# Substitutions in a minibinder against a DUF4406 protein

The target was a DUF4406 domain-containing protein from Lachnospiraceae, possibly a single domain of it.

Target sequence: MTNTTDRKYRPLVYICSPYSGDTEANIKKARDFCRFALDQGQIPLAPHLMFPQFMTDADPAERELAIFMDIVLMGKCSEVWVLNERISEGMEIEIAKAKQRRQKVRYFNGSYEEVEQA

Starting minibinder: GLSREERRRLIARRLREQARLYGFSTAGLDQIDPAETESMSDEELVRMVYDDVLDGELQFLISREEFVRIVLGQ

This is the structural model for those sequences.
Amino acid sequence: MTNTTDRKYRPLVYICSPYSGDTEANIKKARDFCRFALDQGQIPLAPHLMFPQFMTDADPAERELAIFMDIVLMGKCSEVWVLNERISEGMEIEIAKAKQRRQKVRYFNGSYEEVEQA
Amino acid sequence: GLSREERRRLIARRLREQARLYGFSTAGLDQIDPAETESMSDEELVRMVYDDVLDGELQFLISREEFVRIVLGQ
């Protein structure tokens, strides 16, 4: 086990992938994409794996707050990594905000090969 | 006085300092295309950064006018 004094810098990256719809499948895809980012030397940040455990989309005010908190957290990340399979409406909002902010947006297909925007 | 180029470098440095102060990544600042900002006044550039690049929680922490004043050294 590596001592913490041997750590290398890991950039924080925002994980942009779907959640709604087939939620169980999307959670698994998000976890796997996070694992990929971790293996690539990053700190993956995936709020859609966390916030739904204690917030609900059924309350519009909580949904709006969650979106705001996602946007705040995304602004702390060096890059935005997009699982480029099916781009949901929520993902489109995040991608547009990242581009407005001039953040680097990188797209990965389901085999985690970097691709151009779909 | 400073040349325009020297002034823009100072503004860029101060923008990065503000971004770090408020916990933003500087990645967006580093990606601004110089061609995008070439025709902007210094104030227009700084307002654009406040409105677009450091968008999010910043409006709760400092007003746009205060931010502009600090970055421009006014």
């Amino acid at each position: 086990m590596t001592n913490t004094t041997d750590r290398k810098y890991r950039p924080l990256v925002y994980i942009c992938s779907p959640y709604s719809g087939d939620t169980e499948a999307n959670i698994k895809k998000a976890r796997d994409f996070c694992r990929f980012a971790l293996d690539q030397g990053q700190i993956p940040l995936a709020p859609h794996l966390m916030f739904p455990q204690f917030m609900t989309d059924a309350d519009p005010a909580e949904r709006e707050l969650a979106i705001f908190m996602d946007i705040v957290l995304m602004g702390k990340c060096s890059e935005v990594w997009v699982l480029n399979e099916r781009i949901s409406e929520g993902m489109e909002i995040e991608i547009a905000k990242a581009k407005q902010r001039r953040q680097k947006v990188r797209y990965f297909n389901g085999s985690y090969e970097e691709v151009e925007q779909a | 006085g400073l040349s325009r180029e020297e002034r823009r470098r100072l503004i860029a440095r101060r923008l990065r300092e503000q971004a770090r102060l408020y916990g933003f990544s500087t990645a967006g600042l580093d990606q601004i295309d110089p061609a995008e900002t070439e025709s902007m006044s210094d104030e227009e550039l700084v307002r654009m950064v406040y409105d677009d690049v450091l968008d999010g929680e910043l409006q709760f922490l400092i007003s746009r006018e205060e931010f502009v004043r600090i970055v421009l050294g006014q």

Nothing was measured in the laboratory: all structures were predicted, and each effect was judged from the computed interface.

## The binder's loops and fourth helix

Round 1 introduced F24R/M48L/D55S, and the calculation favored it. In a binder loop, R24 hydrogen-bonded to the backbone of target G75, which F24 had only grazed, although it brought positive charge near target R101. In another loop, S55 kept a backbone hydrogen bond to R101 but gave up the aspartate's salt bridge to target K97 and hydrogen bond to Q100. L48, like the methionine, hardly reached target R102. Salt bridges from binder D52 and E57 also disappeared, so the new backbone bond may have helped, but no substitution could be credited alone. This design became the template.

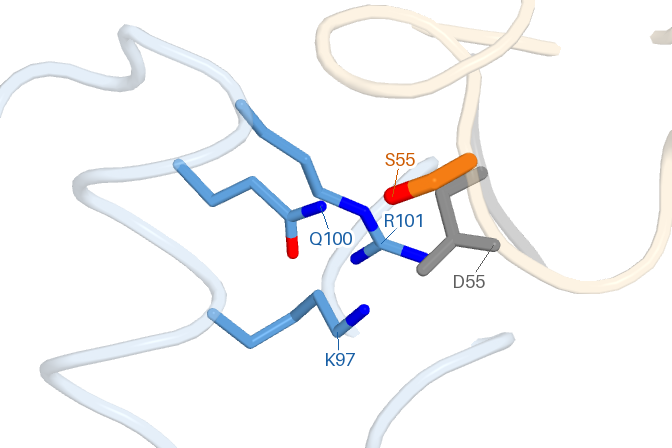
D55S beside target K97, Q100 and R101, with the old side chain gray, the new one orange and target residues blue. Each close-up shows one of several predicted models, with close polar atoms joined by dashes; some don't hold up in repeat predictions, and the text doesn't count them.

Round 2, Y22I/A27E/D52S, was strongly disfavored. Binder position 22 stayed marginal to target K76, and position 27 still rested against target S78. The clearest change was in helix 4, where D52 had hydrogen-bonded to and lain against target Q100, while the shorter serine only brushed it. That loss was a plausible cause, though not an isolated one.

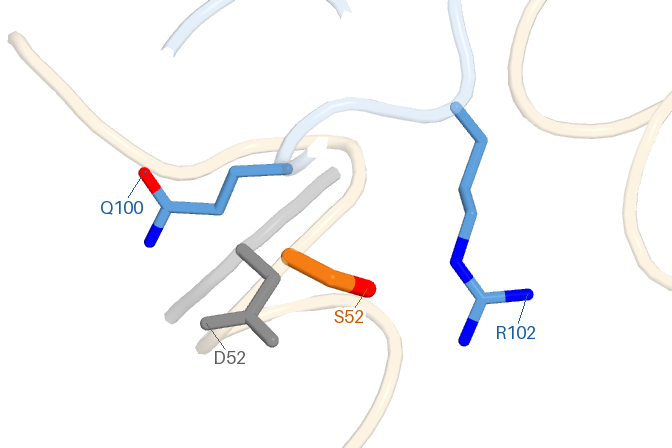
D52S with target Q100 and R102.

In round 3, the calculation weighed heavily against G23E. The backbone of this binder loop glycine had hydrogen-bonded to target K76, and with glutamate the binder could not be placed reliably. Glycine allows backbone angles that other residues resist, and the loop may have depended on them.

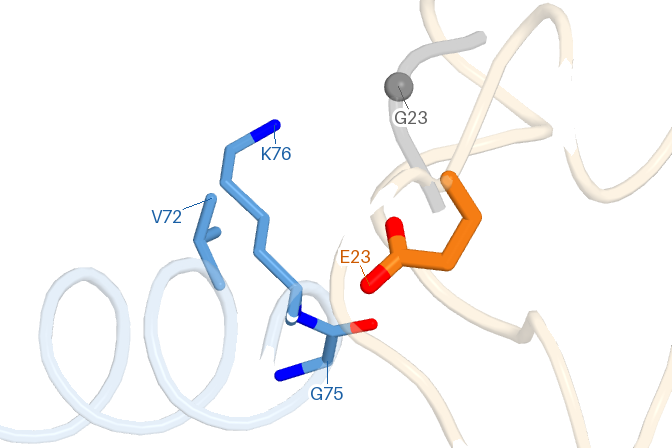
G23E overlaid on the earlier pose, with target V72, G75 and K76.

L54F, in round 4, was disfavored. Neither residue at this binder loop position touched the target consistently, and binder D52 even regained its salt bridge to target R102. The contacts did not explain the decline.

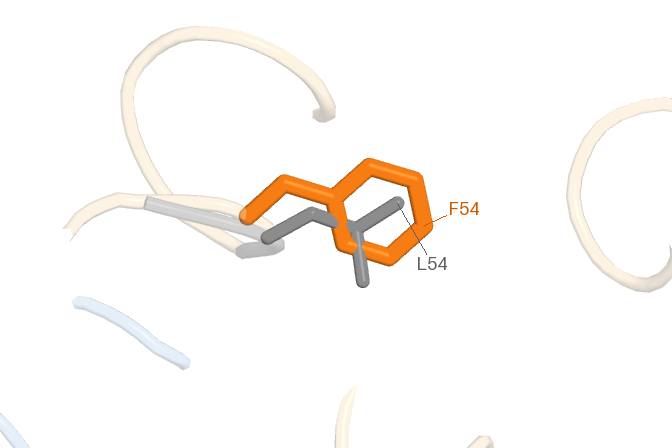
L54F, with no target residue near enough to be drawn.

## The helices facing Q100, R102 and V72

Round 5 tested Q31Y in the binder's helix 2, which the calculation strongly disfavored. Tyrosine lay against target R102, as glutamine had. Aromatic rings often stack well with arginine, but keeping this contact was not enough, and the reason for the drop remained unclear.

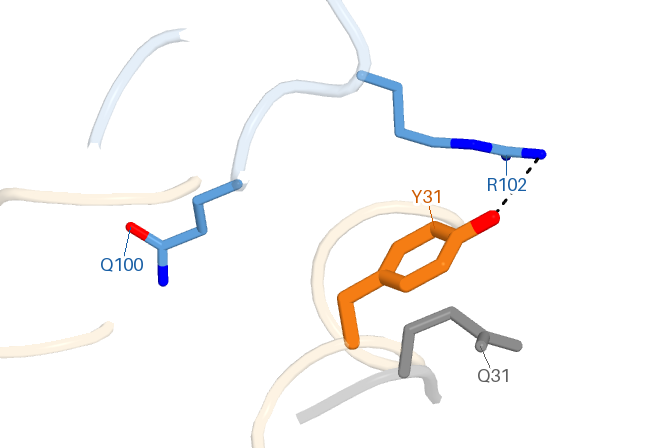
Q31Y with target Q100 and R102, the old binder overlaid on the new pose.

The round 6 combination, D52F/E57L/L61G, was heavily disfavored and left no dependable model of the complex. It removed the binder carboxylate that bonded to target Q100 and the helix 5 glutamate that leaned on target V72. L61 had made no lasting target contact, but glycine there could have loosened the helix.

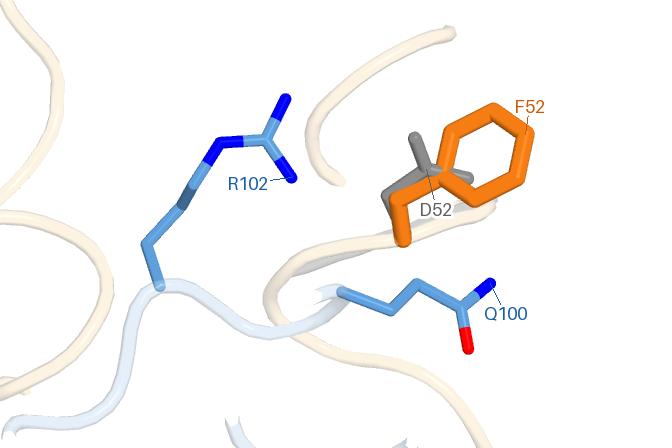
D52F overlaid on the earlier pose, with target Q100 and R102.

Round 7 took D52F alone, and it too was strongly disfavored, with the binder's placement uncertain. Phenylalanine could neither hydrogen-bond to target Q100 through its side chain nor offer negative charge to nearby R102. Together with the serine variant, this suggested a need for the carboxylate.

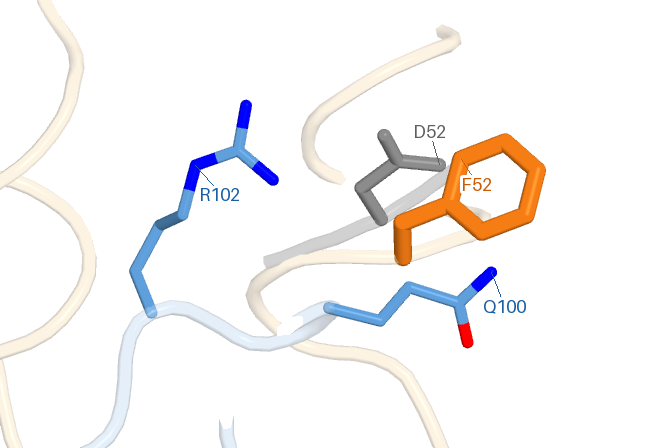
D52F with target Q100 and R102.

For E57I in round 8, the calculation was sharply unfavorable and gave no trustworthy arrangement. A hydrophobic residue might seem a natural partner for target V72, but binder E57 also lay near target K76, with which it had formed a salt bridge in the starting design. Glutamate probably suited this mixed surface by supplying both a nonpolar stem and a charged tip.

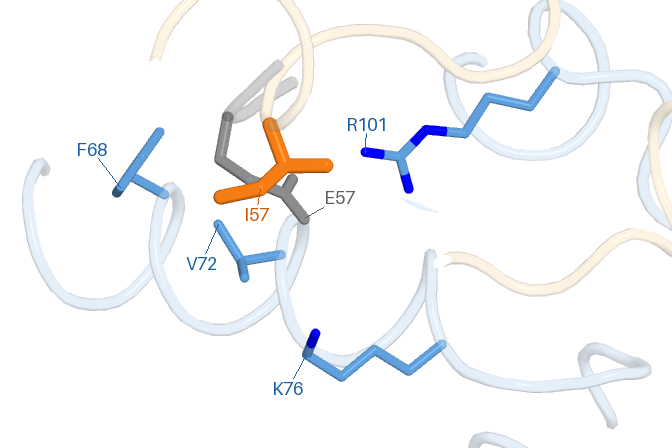
E57I overlaid on the earlier pose, with target F68, V72, K76 and R101.

Round 9 made I32A, which was disfavored by a wide margin. This binder loop isoleucine had only skimmed target R102, yet trimming it left the docking unresolved. So slight a contact hardly explained the result; I32 may also have supported the binder's own fold.

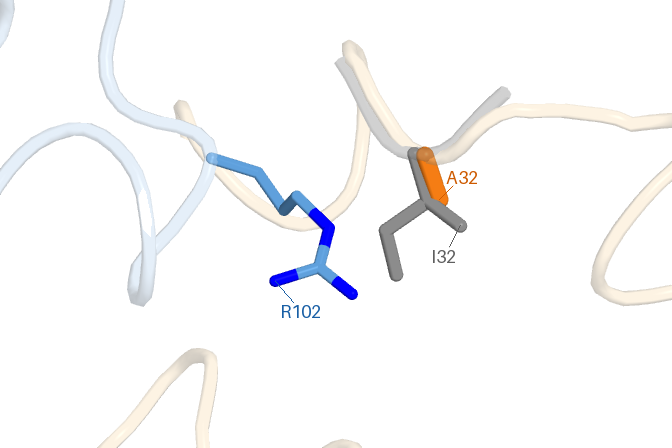
I32A overlaid on the earlier pose, with target R102.

The calculation strongly disfavored G28A/V53F/E57Q in round 10 and settled on no convincing complex. Binder G28 in helix 2 and V53 in helix 4 had both sat at the fringe of target R101 and R102, and both grew larger. Glutamine at 57 kept the length of glutamate but not its charge. Crowding or charge loss could each have contributed.

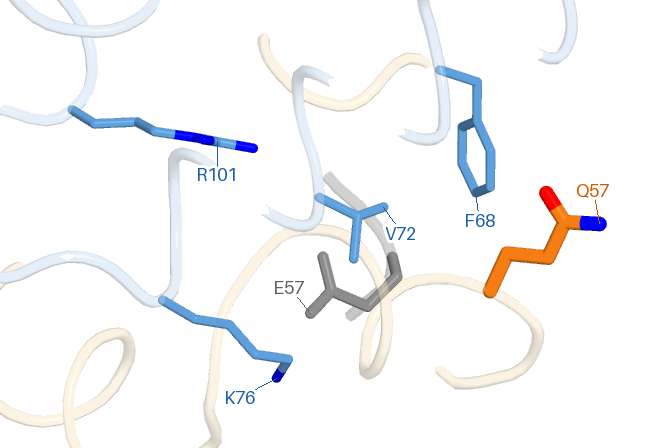
E57Q with target F68, V72, K76 and R101.

G23Q/A27Y/Q31Y, in round 11, was heavily disfavored, again without a reliable pose. It replaced the binder glycine bonded to target K76, put a large ring where alanine had met target S78, and repeated the tyrosine beside target R102. Positions 23 and 31 had already proved sensitive individually, so little could be concluded about A27Y.

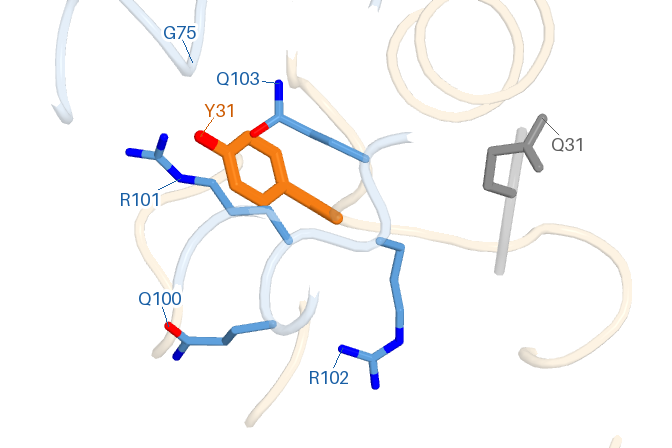
Q31Y overlaid on the earlier pose, with target G75 and Q100 through Q103.

## Around the target's F68, G75 and basic patch

Round 12 brought F60M in the binder's helix 5, and the calculation favored it. Methionine nestled against target F68, as phenylalanine had, and binder D52 recovered its salt bridge to target R102. A flexible, sulfur-containing chain may have fitted the target's ring better than a second rigid ring did. The variant became the new template.

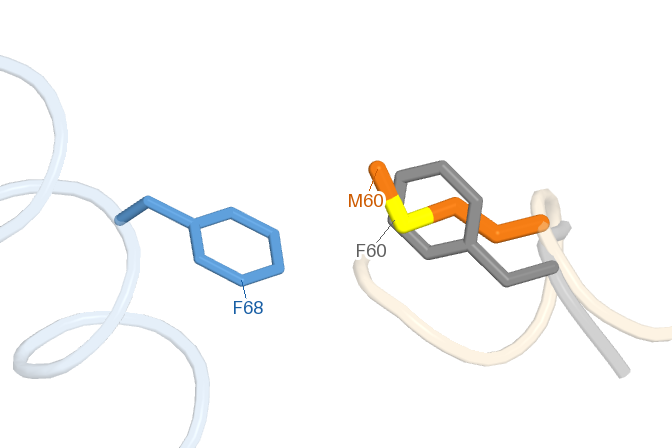
F60M with target F68.

In round 13, L48Y/V53F was strongly disfavored, and the binder lost its well-defined position. Both helix 4 residues had been only loosely in touch with the target, L48 near R102 and V53 near Q100 through R102. Aromatic bulk may have crowded this stretch or disturbed the binder's own packing.

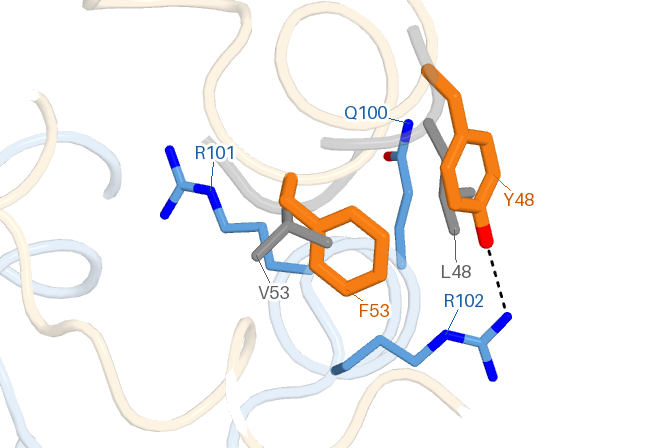
V53F and L48Y with target Q100, R101 and R102.

The calculation came out firmly against R24G in round 14, a large setback that left no credible pose. Binder R24 had lain along target G75 and hydrogen-bonded to its backbone. Glycine relieved the like-charge pairing with target R101, but removed the side chain and probably made the loop more mobile.

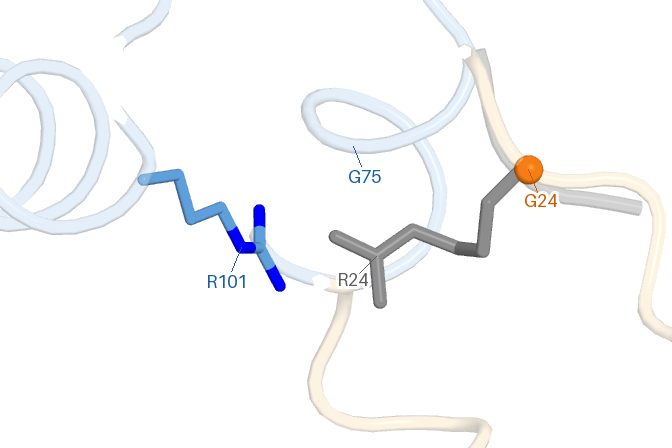
R24G with target G75 and R101.

Round 15, G28A/S55D, was favored. Binder A28 reached target Q103, where glycine had only skirted R101 and R102. The restored D55 formed salt bridges with target K97 and R101 and a hydrogen bond to Q100, whereas serine had offered only hydrogen bonds. Binder I32 and V53 settled against target R102 and R101, respectively, while R24 let go of G75. An acid suited this basic patch, and alanine may have steadied helix 2, but their shares could not be separated. Both were carried into the template.

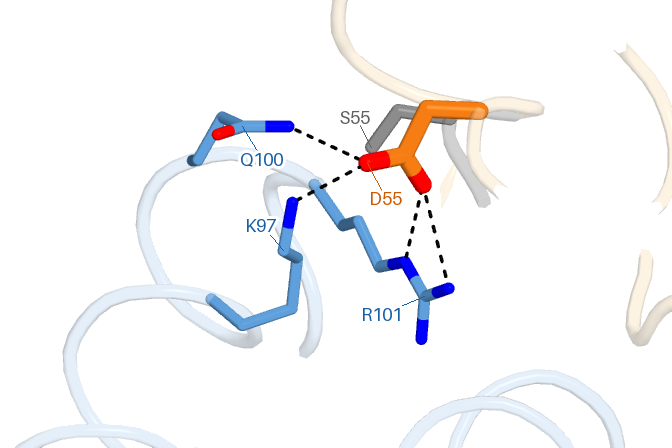
S55D with target K97, Q100 and R101.

With E36Q/E57F in round 16, the design was strongly disfavored and could not be docked with confidence. The amide at 36, in the binder's helix 3, could not keep the salt bridge to target R102, and phenylalanine replaced the glutamate beside target V72. Both changes withdrew negative charge from a positively charged surface, a likely common cost.

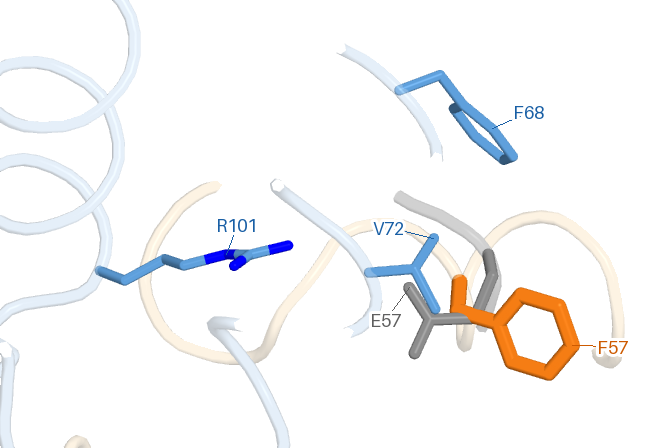
E57F overlaid on the earlier pose, with target F68, V72 and R101.

Round 17 restored starting residues with R24F/A28G/M60F, which the calculation heavily disfavored. Binder F24 only grazed target G75, G28 drew back from target Q103, and F60 still met target F68. Binder G23 lost its bond to target K76, and D55 its salt bridge to R101, although E57 regained one with K76. The result supported keeping R24, A28 and M60 as a group.

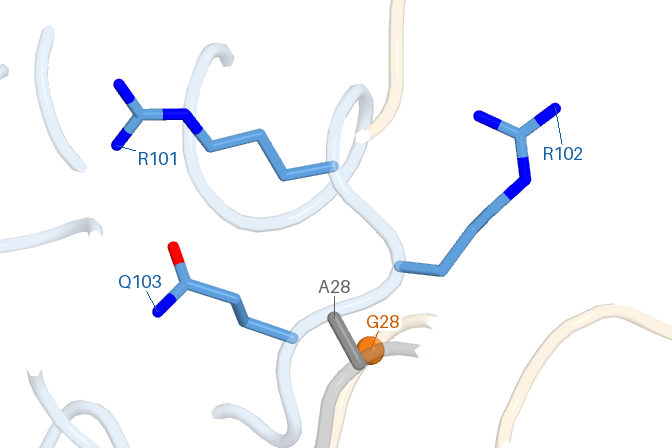
A28G with target R101, R102 and Q103.

S25I/D52L was strongly disfavored in round 18, with no clear binding mode predicted. Binder S25 had made a backbone-to-backbone hydrogen bond with target G75 while resting against K76, an arrangement that branched isoleucine might have distorted. Leucine at 52 roughly matched aspartate in shape but could not form its salt bridge to target R102, again pointing to the charge.

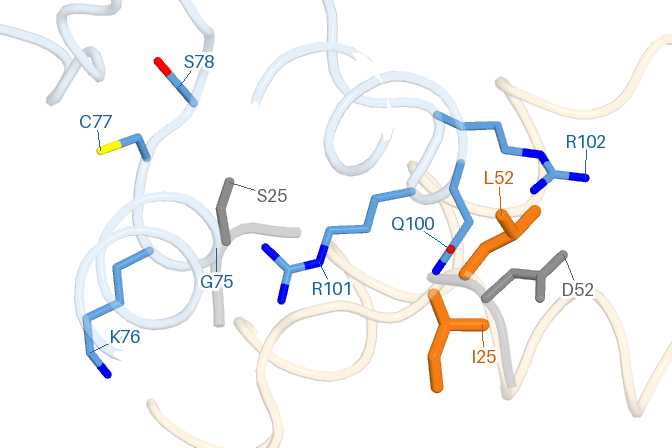
D52L and S25I overlaid on the earlier pose, with target G75 through S78 and Q100 through R102.

Round 19 combined A28E/E36N/V53M and was disfavored by a large margin, leaving the complex poorly defined. Longer side chains replaced binder A28 and V53, which had fitted against target Q103 and R101, and asparagine removed the charge that E36 had paired with target R102. Crowding and the lost salt bridge were both plausible causes.

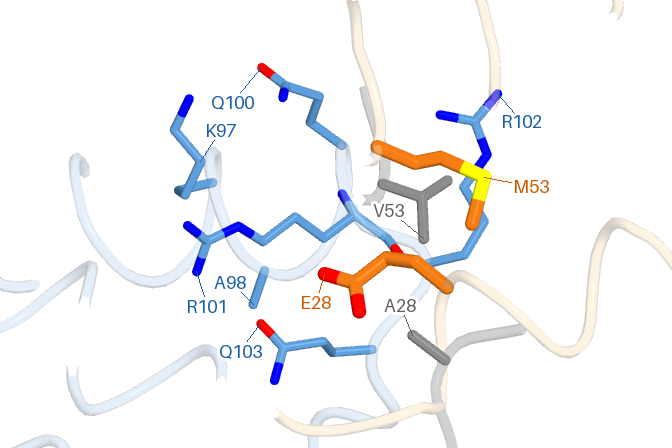
A28E and V53M overlaid on the earlier pose, with target K97, A98 and Q100 through Q103.

## The interface as a whole

The best design was the template from round 15, carrying F24R/G28A/M48L/F60M relative to the start. The calculation strongly favored it over the starting minibinder and predicted its interface with confidence.

Final sequence: GLSREERRRLIARRLREQARLYGRSTAALDQIDPAETESMSDEELVRLVYDDVLDGELQMLISREEFVRIVLGQ

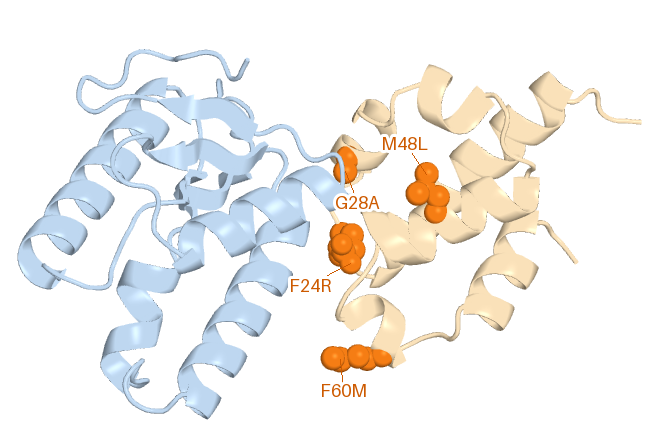
The final complex, with the target pale blue, the binder pale orange and side chains that differ from the start as orange spheres.

The predictions favor a binder that meets the target's K97, Q100, R101 and R102 with acids: D55 toward K97 and R101, and D52 and E36 toward R102. Compact nonpolar residues complete that side, with binder A28 against target Q103, I32 against R102 and V53 against R101. Along target G75 through S78, they favor a loop that hydrogen-bonds through its backbone, using binder G23 and S25, with arginine at 24 and alanine at 27. On the target's helix bearing F68 and V72, they favor binder M60 against the ring and E57 against the valine.

The predictions argue against neutralizing binder D52 or E57, giving G23 a side chain, trimming R24 or I32, and placing aromatic rings at 31 or 54. Neutralizing E36 and enlarging V53 also look unpromising, though these were tested only in combinations. Overall, the modelled interface favors complementary charge and a close fit of modest side chains over added hydrophobic bulk.